The target is a bacterial EVE domain-containing protein.

Target sequence: MIKVGIPETTGDRFAFPSQKTMYGGKRIAAGDTIFLFASENEGGAGLVARGVVTAAESVPRRPGIERQTPRVSLSVRRTTSATRPLGRRELRPFDAWDDGRPETELNFKLYRQATNKIICISATTAAFLAGCCEDG

Starting nanobody binder, numbered sequentially along its chain: QVQLQESGGGLVQPGGSLRLSCAASGLGDSFNIMSWYRQAPGKERELVATTFRSGISAQYADSVKGRFTISRDNAKNTVSLQMNSLKPEDTAVYYCNLLPSYYGYGYDYWGQGTQVTVSS

The two are predicted to dock like this:
């Protein structure tokens, strides 16, 4: 799972240098299913696509810097576009800490801290997002 | 302005080796990912190997793990694919691919391809 500013350019392959990771996102690897969110702060409207990670590598820590959020560079192949809106507006009402709902997990991990990042999500939430990208 | 030129293809017996090279021109020091893809007659194009500009890690298709090695020389802007223990199933046109940062302009670059034929 990644939340980024996605440019309007066409194509199905994207490379994202040095993305922040949180909530287990540093473990992202080639073969992983990934969902792309376009940041509302950069003109997006939330969920835009489902894809697969085609390559990932950890960014080396800089020497002499006391605190560094783990970062990963990756490439993604988009497989499916989102078919339903799902962004800050749709997720904001789910403001509990943890009630077992996919929307609550997404709101907490993506919108409670307003920075672009890669996050890990539960299998239940991944299934929910897949339903928002296709009728299958 | 980026241009990619593959070389090193040819005809080889099963069990043999080939080394493919891809020279990139028009490329600065920007972040990018370089890959080898292949396409056999009548099949979809498939990813074979990928490496980042850093050269620290590489990813391989399961069908080539242990036999193929991707390597990269940033000083010469080249990527190579060492192909060992070749099988008839490896017969394909091999394409070099360069994917810039998505903050660049929006699409990857492809070479024209080089034919690899492994005759049984």

All structures and binding effects here are predicted by computation, not measured in a laboratory.

Is the pair of binder swaps I56R and Y105N deleterious to binding of the target?

Prediction: No, it is advantageous. In CDR2, I56 rests against target P60. Arginine keeps that contact and adds a salt bridge to target E57 and a hydrogen bond to the backbone of target S58. Position 105, in CDR3, has no stable contact before or after. The new polar bonds are a plausible explanation, although neither swap is tested alone. This variant becomes the incumbent, the running best on which further swaps are made.

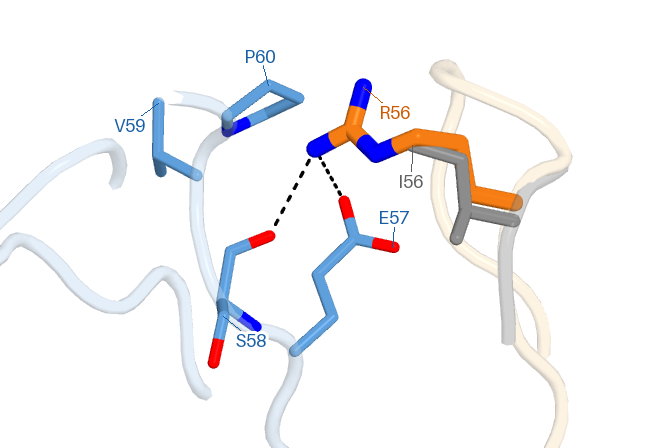
I56R beside target E57, S58, V59 and P60, with the old side chain gray, the new one orange and target residues blue. Dashes in these pictures mark polar contacts in a single prediction; the text goes by what most predictions agree on, which may be fewer bonds.

After F52Y and S54R, does the binder attach to the target better than before?

Prediction: No, it attaches far less well. In the incumbent's CDR2, F52 lies across target A55, A56, E57, S73 and L74, while S54 hydrogen-bonds to target E57. Both swaps add bulk and may crowd these strands, but the variant cannot be placed reliably, so its contacts are unknown. The incumbent stays.

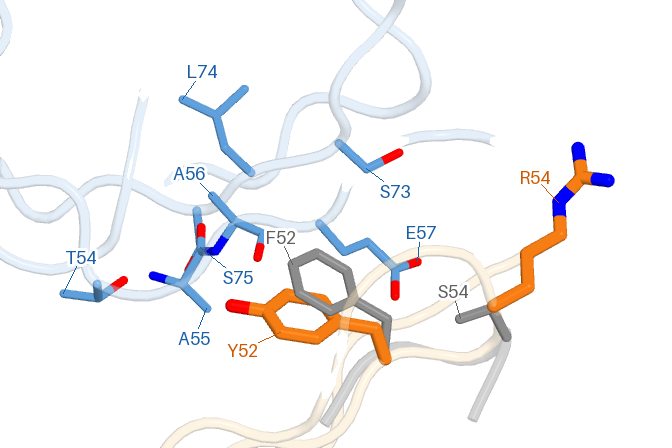
F52Y and S54R overlaid on the incumbent's pose, with target T54 to E57 and S73 to S75.

Statement: F31Y would impair recognition of the target. True?

Prediction: True, recognition would be severely impaired. F31, in CDR1, nestles against target A15, F16, P17 and S73. Tyrosine retains only P17, and binder Q59 also loses touch with target A30. The added hydroxyl probably fits poorly in this largely nonpolar patch. F31 is kept.

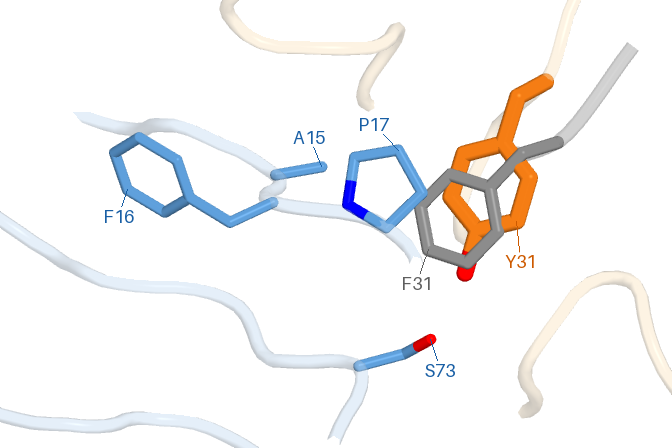
F31Y with target A15, F16, P17 and S73.

Is combining F31W with Y103P deleterious to binding?

Prediction: No, it is roughly neutral. Tryptophan reaches the same target residues as F31, which suggests room for a larger ring. In CDR3, proline gives up Y103's packing against target I6, F16 and P17 and its hydrogen bond to target Q19. Binder Q59 and Y102 also lose packing, but new backbone hydrogen bonds join binder N105 to target G11 and binder G106 to target D12 and R13. Gains and losses may cancel, and the incumbent is unchanged.

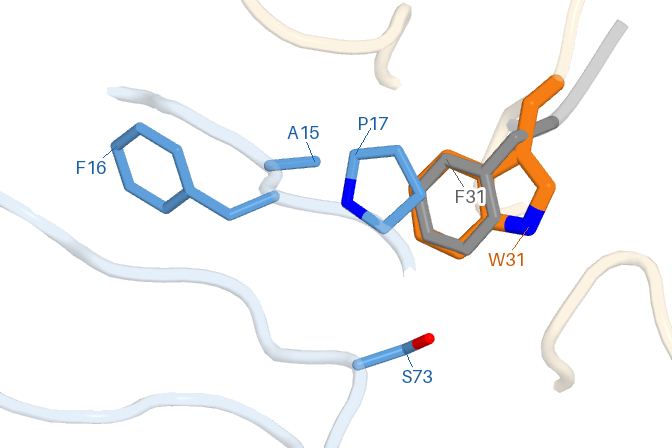
F31W with target A15, F16, P17 and S73.

Could you say whether the binder attaches better after F31V?

Prediction: No, it attaches much less well. No dependable binding arrangement emerges. Valine is nonpolar but short and branched, and probably cannot span target A15, F16, P17 and S73 as the phenyl ring does. The swap is dropped.

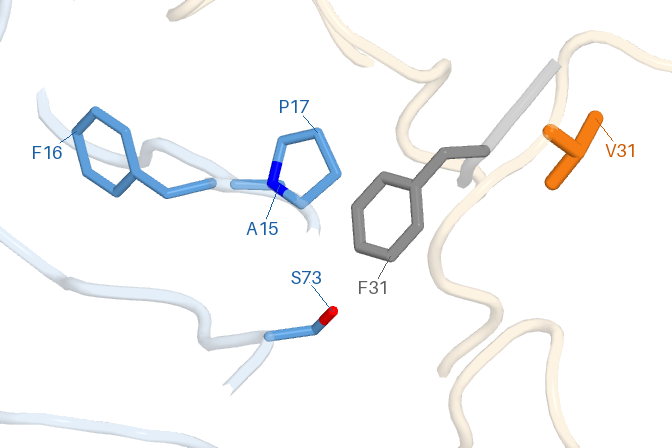
F31V overlaid on the incumbent's pose, with target A15, F16, P17 and S73.

Statement: L99I would impair recognition of the target. True?

Prediction: True, recognition would be impaired. Both isomers sit against target R13, F14 and A15 from this CDR3 position, so the differences lie elsewhere. Binder R56 loses its hydrogen bond to target S58, and binder Q59 and S101 lose contact with target A30 and P17 respectively, although binder D108 gains packing against target R13. Branching closer to the backbone may shift how the binder sits. L99 stays.

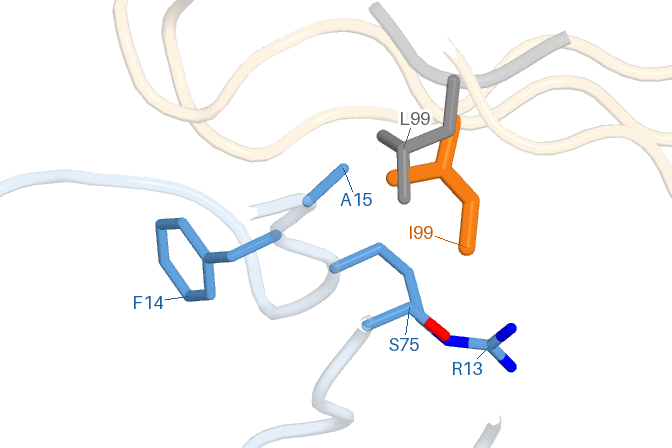
L99I with target R13, F14, A15 and S75.

Is P100I deleterious to binding of the target?

Prediction: No, it is advantageous. In CDR3, P100 only grazes target A15, and isoleucine makes no lasting contact, so the benefit appears indirect. Neighboring S101 now touches target A15 and hydrogen-bonds to its backbone, and binder Y37 bonds to target R77, while binder I33, Q59 and L99 each shed some packing. Removing proline's rigid ring may let the loop settle along the target strand. This variant becomes the incumbent.

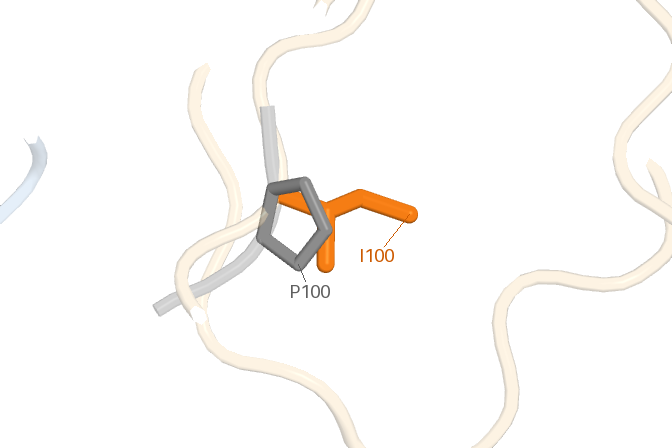
P100I, with no target residue near enough to be drawn.

With Y103H and D108S, does the binder attach better than before?

Prediction: No, it attaches far less well. Within CDR3, Y103 now merely brushes target I6 and P7, whereas D108 leans on target R13 and forms a salt bridge with it, despite the like charge of target D12 nearby. Losing that bridge is a likely cause, but the swaps come together and the variant's placement is uncertain. Neither is kept.

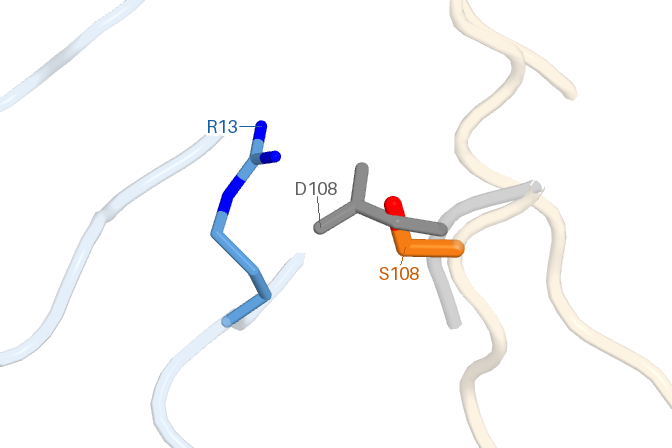
D108S overlaid on the incumbent's pose, with target R13.

Statement: R56Y would impair recognition of the target. True?

Prediction: Not true; recognition stays about steady. Tyrosine trades arginine's salt bridge to target E57 and hydrogen bond to target S58 for packing along target E57, V59 and P60. Binder S57 gains a backbone hydrogen bond to target E57, while binder Y37 loses its bond to target R77. Broad aromatic contact seems able to stand in for charge pairing here. The incumbent retains R56.

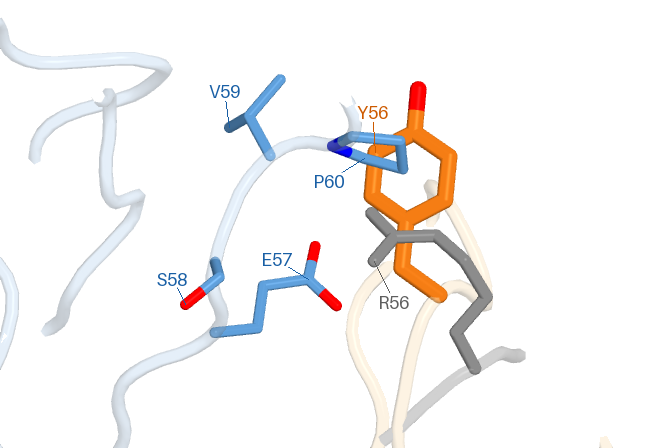
R56Y with target E57, S58, V59 and P60.

Is F52Y together with R56L deleterious to binding?

Prediction: Yes, strongly deleterious. Y52 still covers target A55, A56 and E57 and adds a hydrogen bond to the A56 backbone, but it leaves target S73. L56 keeps only target P60, forfeiting arginine's polar bonds. Binder I33, Y37 and Q59 also lose contacts. The new hydrogen bond apparently cannot repay these losses, though neither swap can be blamed alone. The incumbent stands.

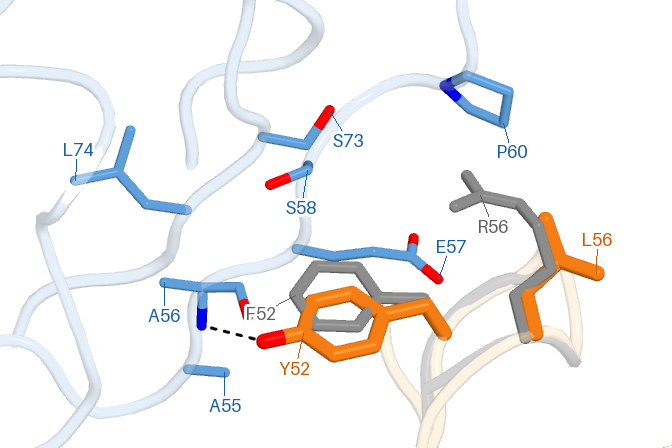
F52Y and R56L with target A55 to S58, P60, S73 and L74.

Could you say whether S101V and Y103G make the binder attach better?

Prediction: No, it attaches much less well. Valine still touches target A15 but lacks the hydroxyl with which serine bonds to its backbone. Glycine removes Y103's faint contacts and adds flexibility. The backbone hydrogen bonds from binder G104 to target A15 and from binder G106 to target R13 disappear, as does the bond from binder Y37 to target R77. Together the swaps seem to loosen CDR3 from the target strand, and both are discarded.

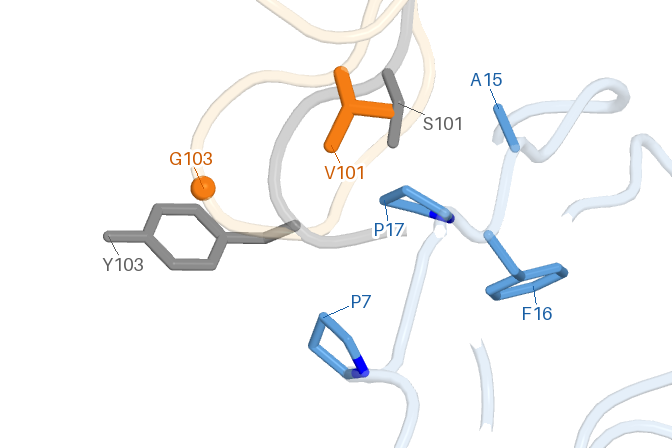
S101V and Y103G with target P7, A15, F16 and P17.

Statement: F31M with D108N would impair recognition of the target. True?

Prediction: True, recognition would suffer greatly. Flexible methionine replaces the ring that lies against target A15, P17 and S73, and neutral asparagine cannot form a salt bridge with target R13. Either change could matter, and there is no trustworthy model of the complex to separate them. The incumbent remains.

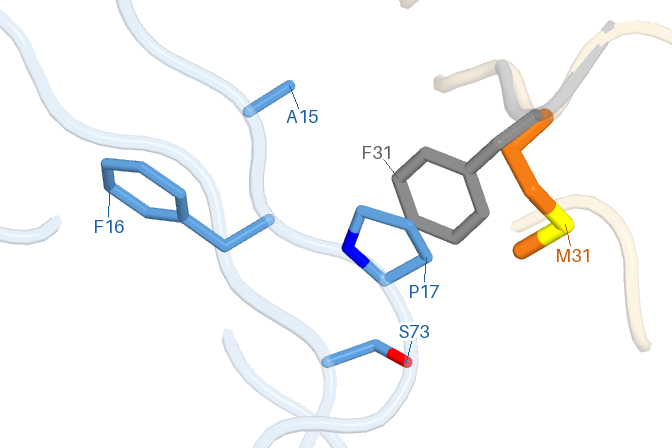
F31M overlaid on the incumbent's pose, with target A15, F16, P17 and S73.

Are L99A and S101I, made together, deleterious to binding?

Prediction: Yes, highly deleterious. Alanine is probably too small to reproduce L99's packing against target R13 and A15, and isoleucine's side chain cannot supply S101's hydrogen bond to the A15 backbone. These are inferences from the incumbent, since the variant finds no convincing position on the target. Neither swap carries forward.

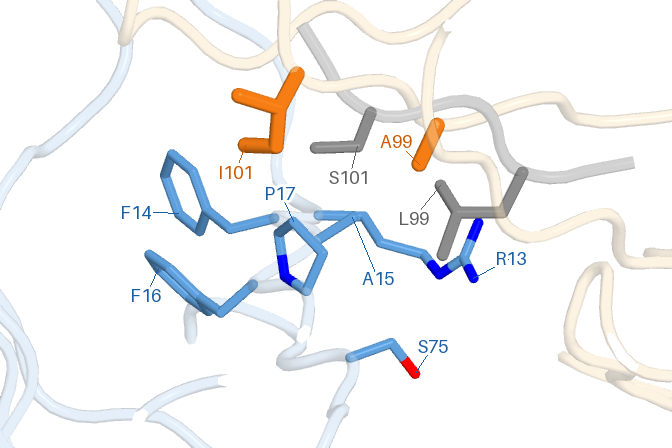
S101I and L99A with target R13 to P17 and S75.

After I33D and N105I, does the binder attach better than before?

Prediction: No, it attaches far less well. I33, in CDR1, rests on target S75, and N105 now touches and hydrogen-bonds to target T9. The swaps put a charge at a packing site and remove a polar partner, so both could be costly. The variant's own contacts cannot be read with confidence, and the incumbent holds.

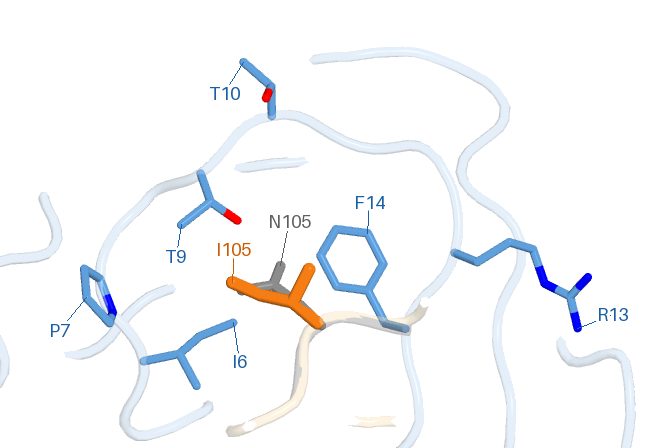
N105I with target I6, P7, T9, T10, R13 and F14.

Statement: F31S with R56S would impair recognition of the target. True?

Prediction: True, recognition would be badly impaired. Serine offers neither F31's broad surface for target A15, P17 and S73 nor R56's reach and charge for target E57. Weakening CDR1 and CDR2 at once may be why no clear binding mode appears. Both swaps are dropped.

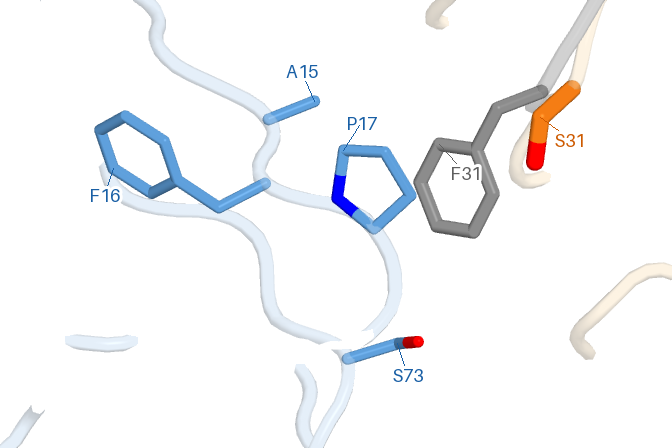
F31S overlaid on the incumbent's pose, with target A15, F16, P17 and S73.

Is L99D deleterious to binding of the target?

Prediction: Yes, severely deleterious. Target R13 might look like a partner for aspartate, but L99 meets it and target A15 through packing. A short, charged side chain would probably lose that fit and pay a penalty for shedding water. The variant has no reliable placement, and L99 is retained.

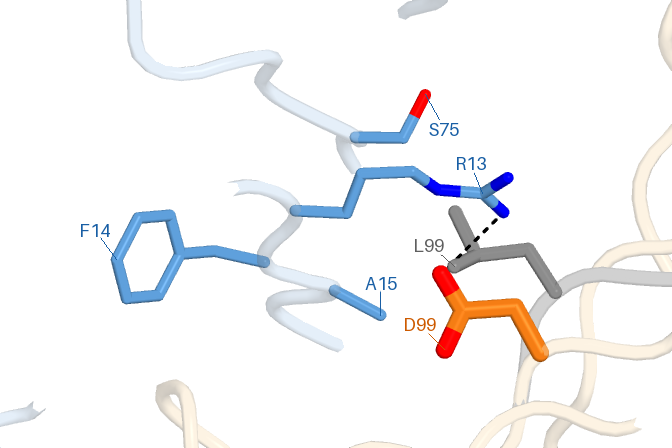
L99D with target R13, F14, A15 and S75.

Could you say whether the binder attaches better after R53Q and Y103N?

Prediction: Yes, it attaches better. Position 53, in CDR2, makes no consistent contact as either arginine or glutamine. Y103 skims target I6 and P7, asparagine skims only P7, and binder Y37 loses its bond to target R77. The contacts do not explain the gain, and neither swap can take sole credit. This variant becomes the incumbent.

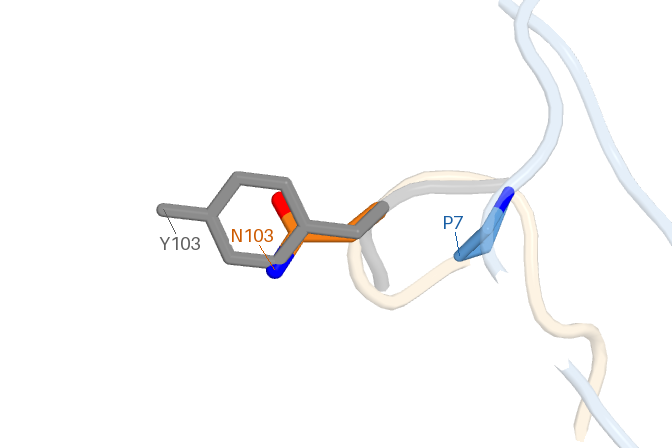
Y103N with target P7.

The best design overall carries R53Q, I56R, P100I, Y103N and Y105N. It is predicted to bind far better than the starting nanobody, with moderate confidence in its modelled interface.

Final sequence: QVQLQESGGGLVQPGGSLRLSCAASGLGDSFNIMSWYRQAPGKERELVATTFQSGRSAQYADSVKGRFTISRDNAKNTVSLQMNSLKPEDTAVYYCNLLISYNGNGYDYWGQGTQVTVSS

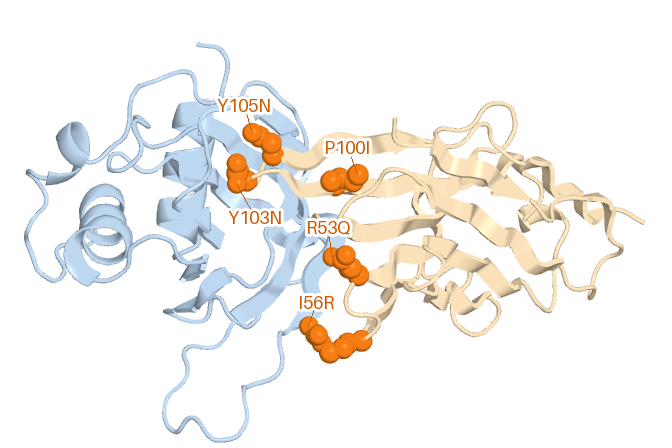
The whole final complex, with the target pale blue, the binder pale orange and side chains that differ from the start as orange spheres.

Against this target, the predictions favor a binder anchored by nonpolar side chains at 31, 52 and 99. Position 31 suits phenylalanine against target A15, P17 and S73. Tryptophan is tolerated alongside Y103P, whereas tyrosine and valine are best avoided. F52 covers target A55 to E57, S73 and L74, and both variants with tyrosine there fare poorly, though each includes another swap. Position 99 favors leucine over isoleucine or aspartate against target R13 and A15.

Around these anchors, the predictions favor polar partners for the target's charges and backbone. Binder S54, R56 and S57 converge on target E57, although tyrosine serves about as well at 56. In CDR3, the S101 hydroxyl and G104 backbone bond to target A15, while the G106 backbone and acidic D108 engage target R13. Paired swaps that remove that hydroxyl or that charge all fare badly, so both are worth preserving. Positions with little direct contact matter too: the predictions prefer isoleucine to proline at 100, and Q53 with N103 to the original pair.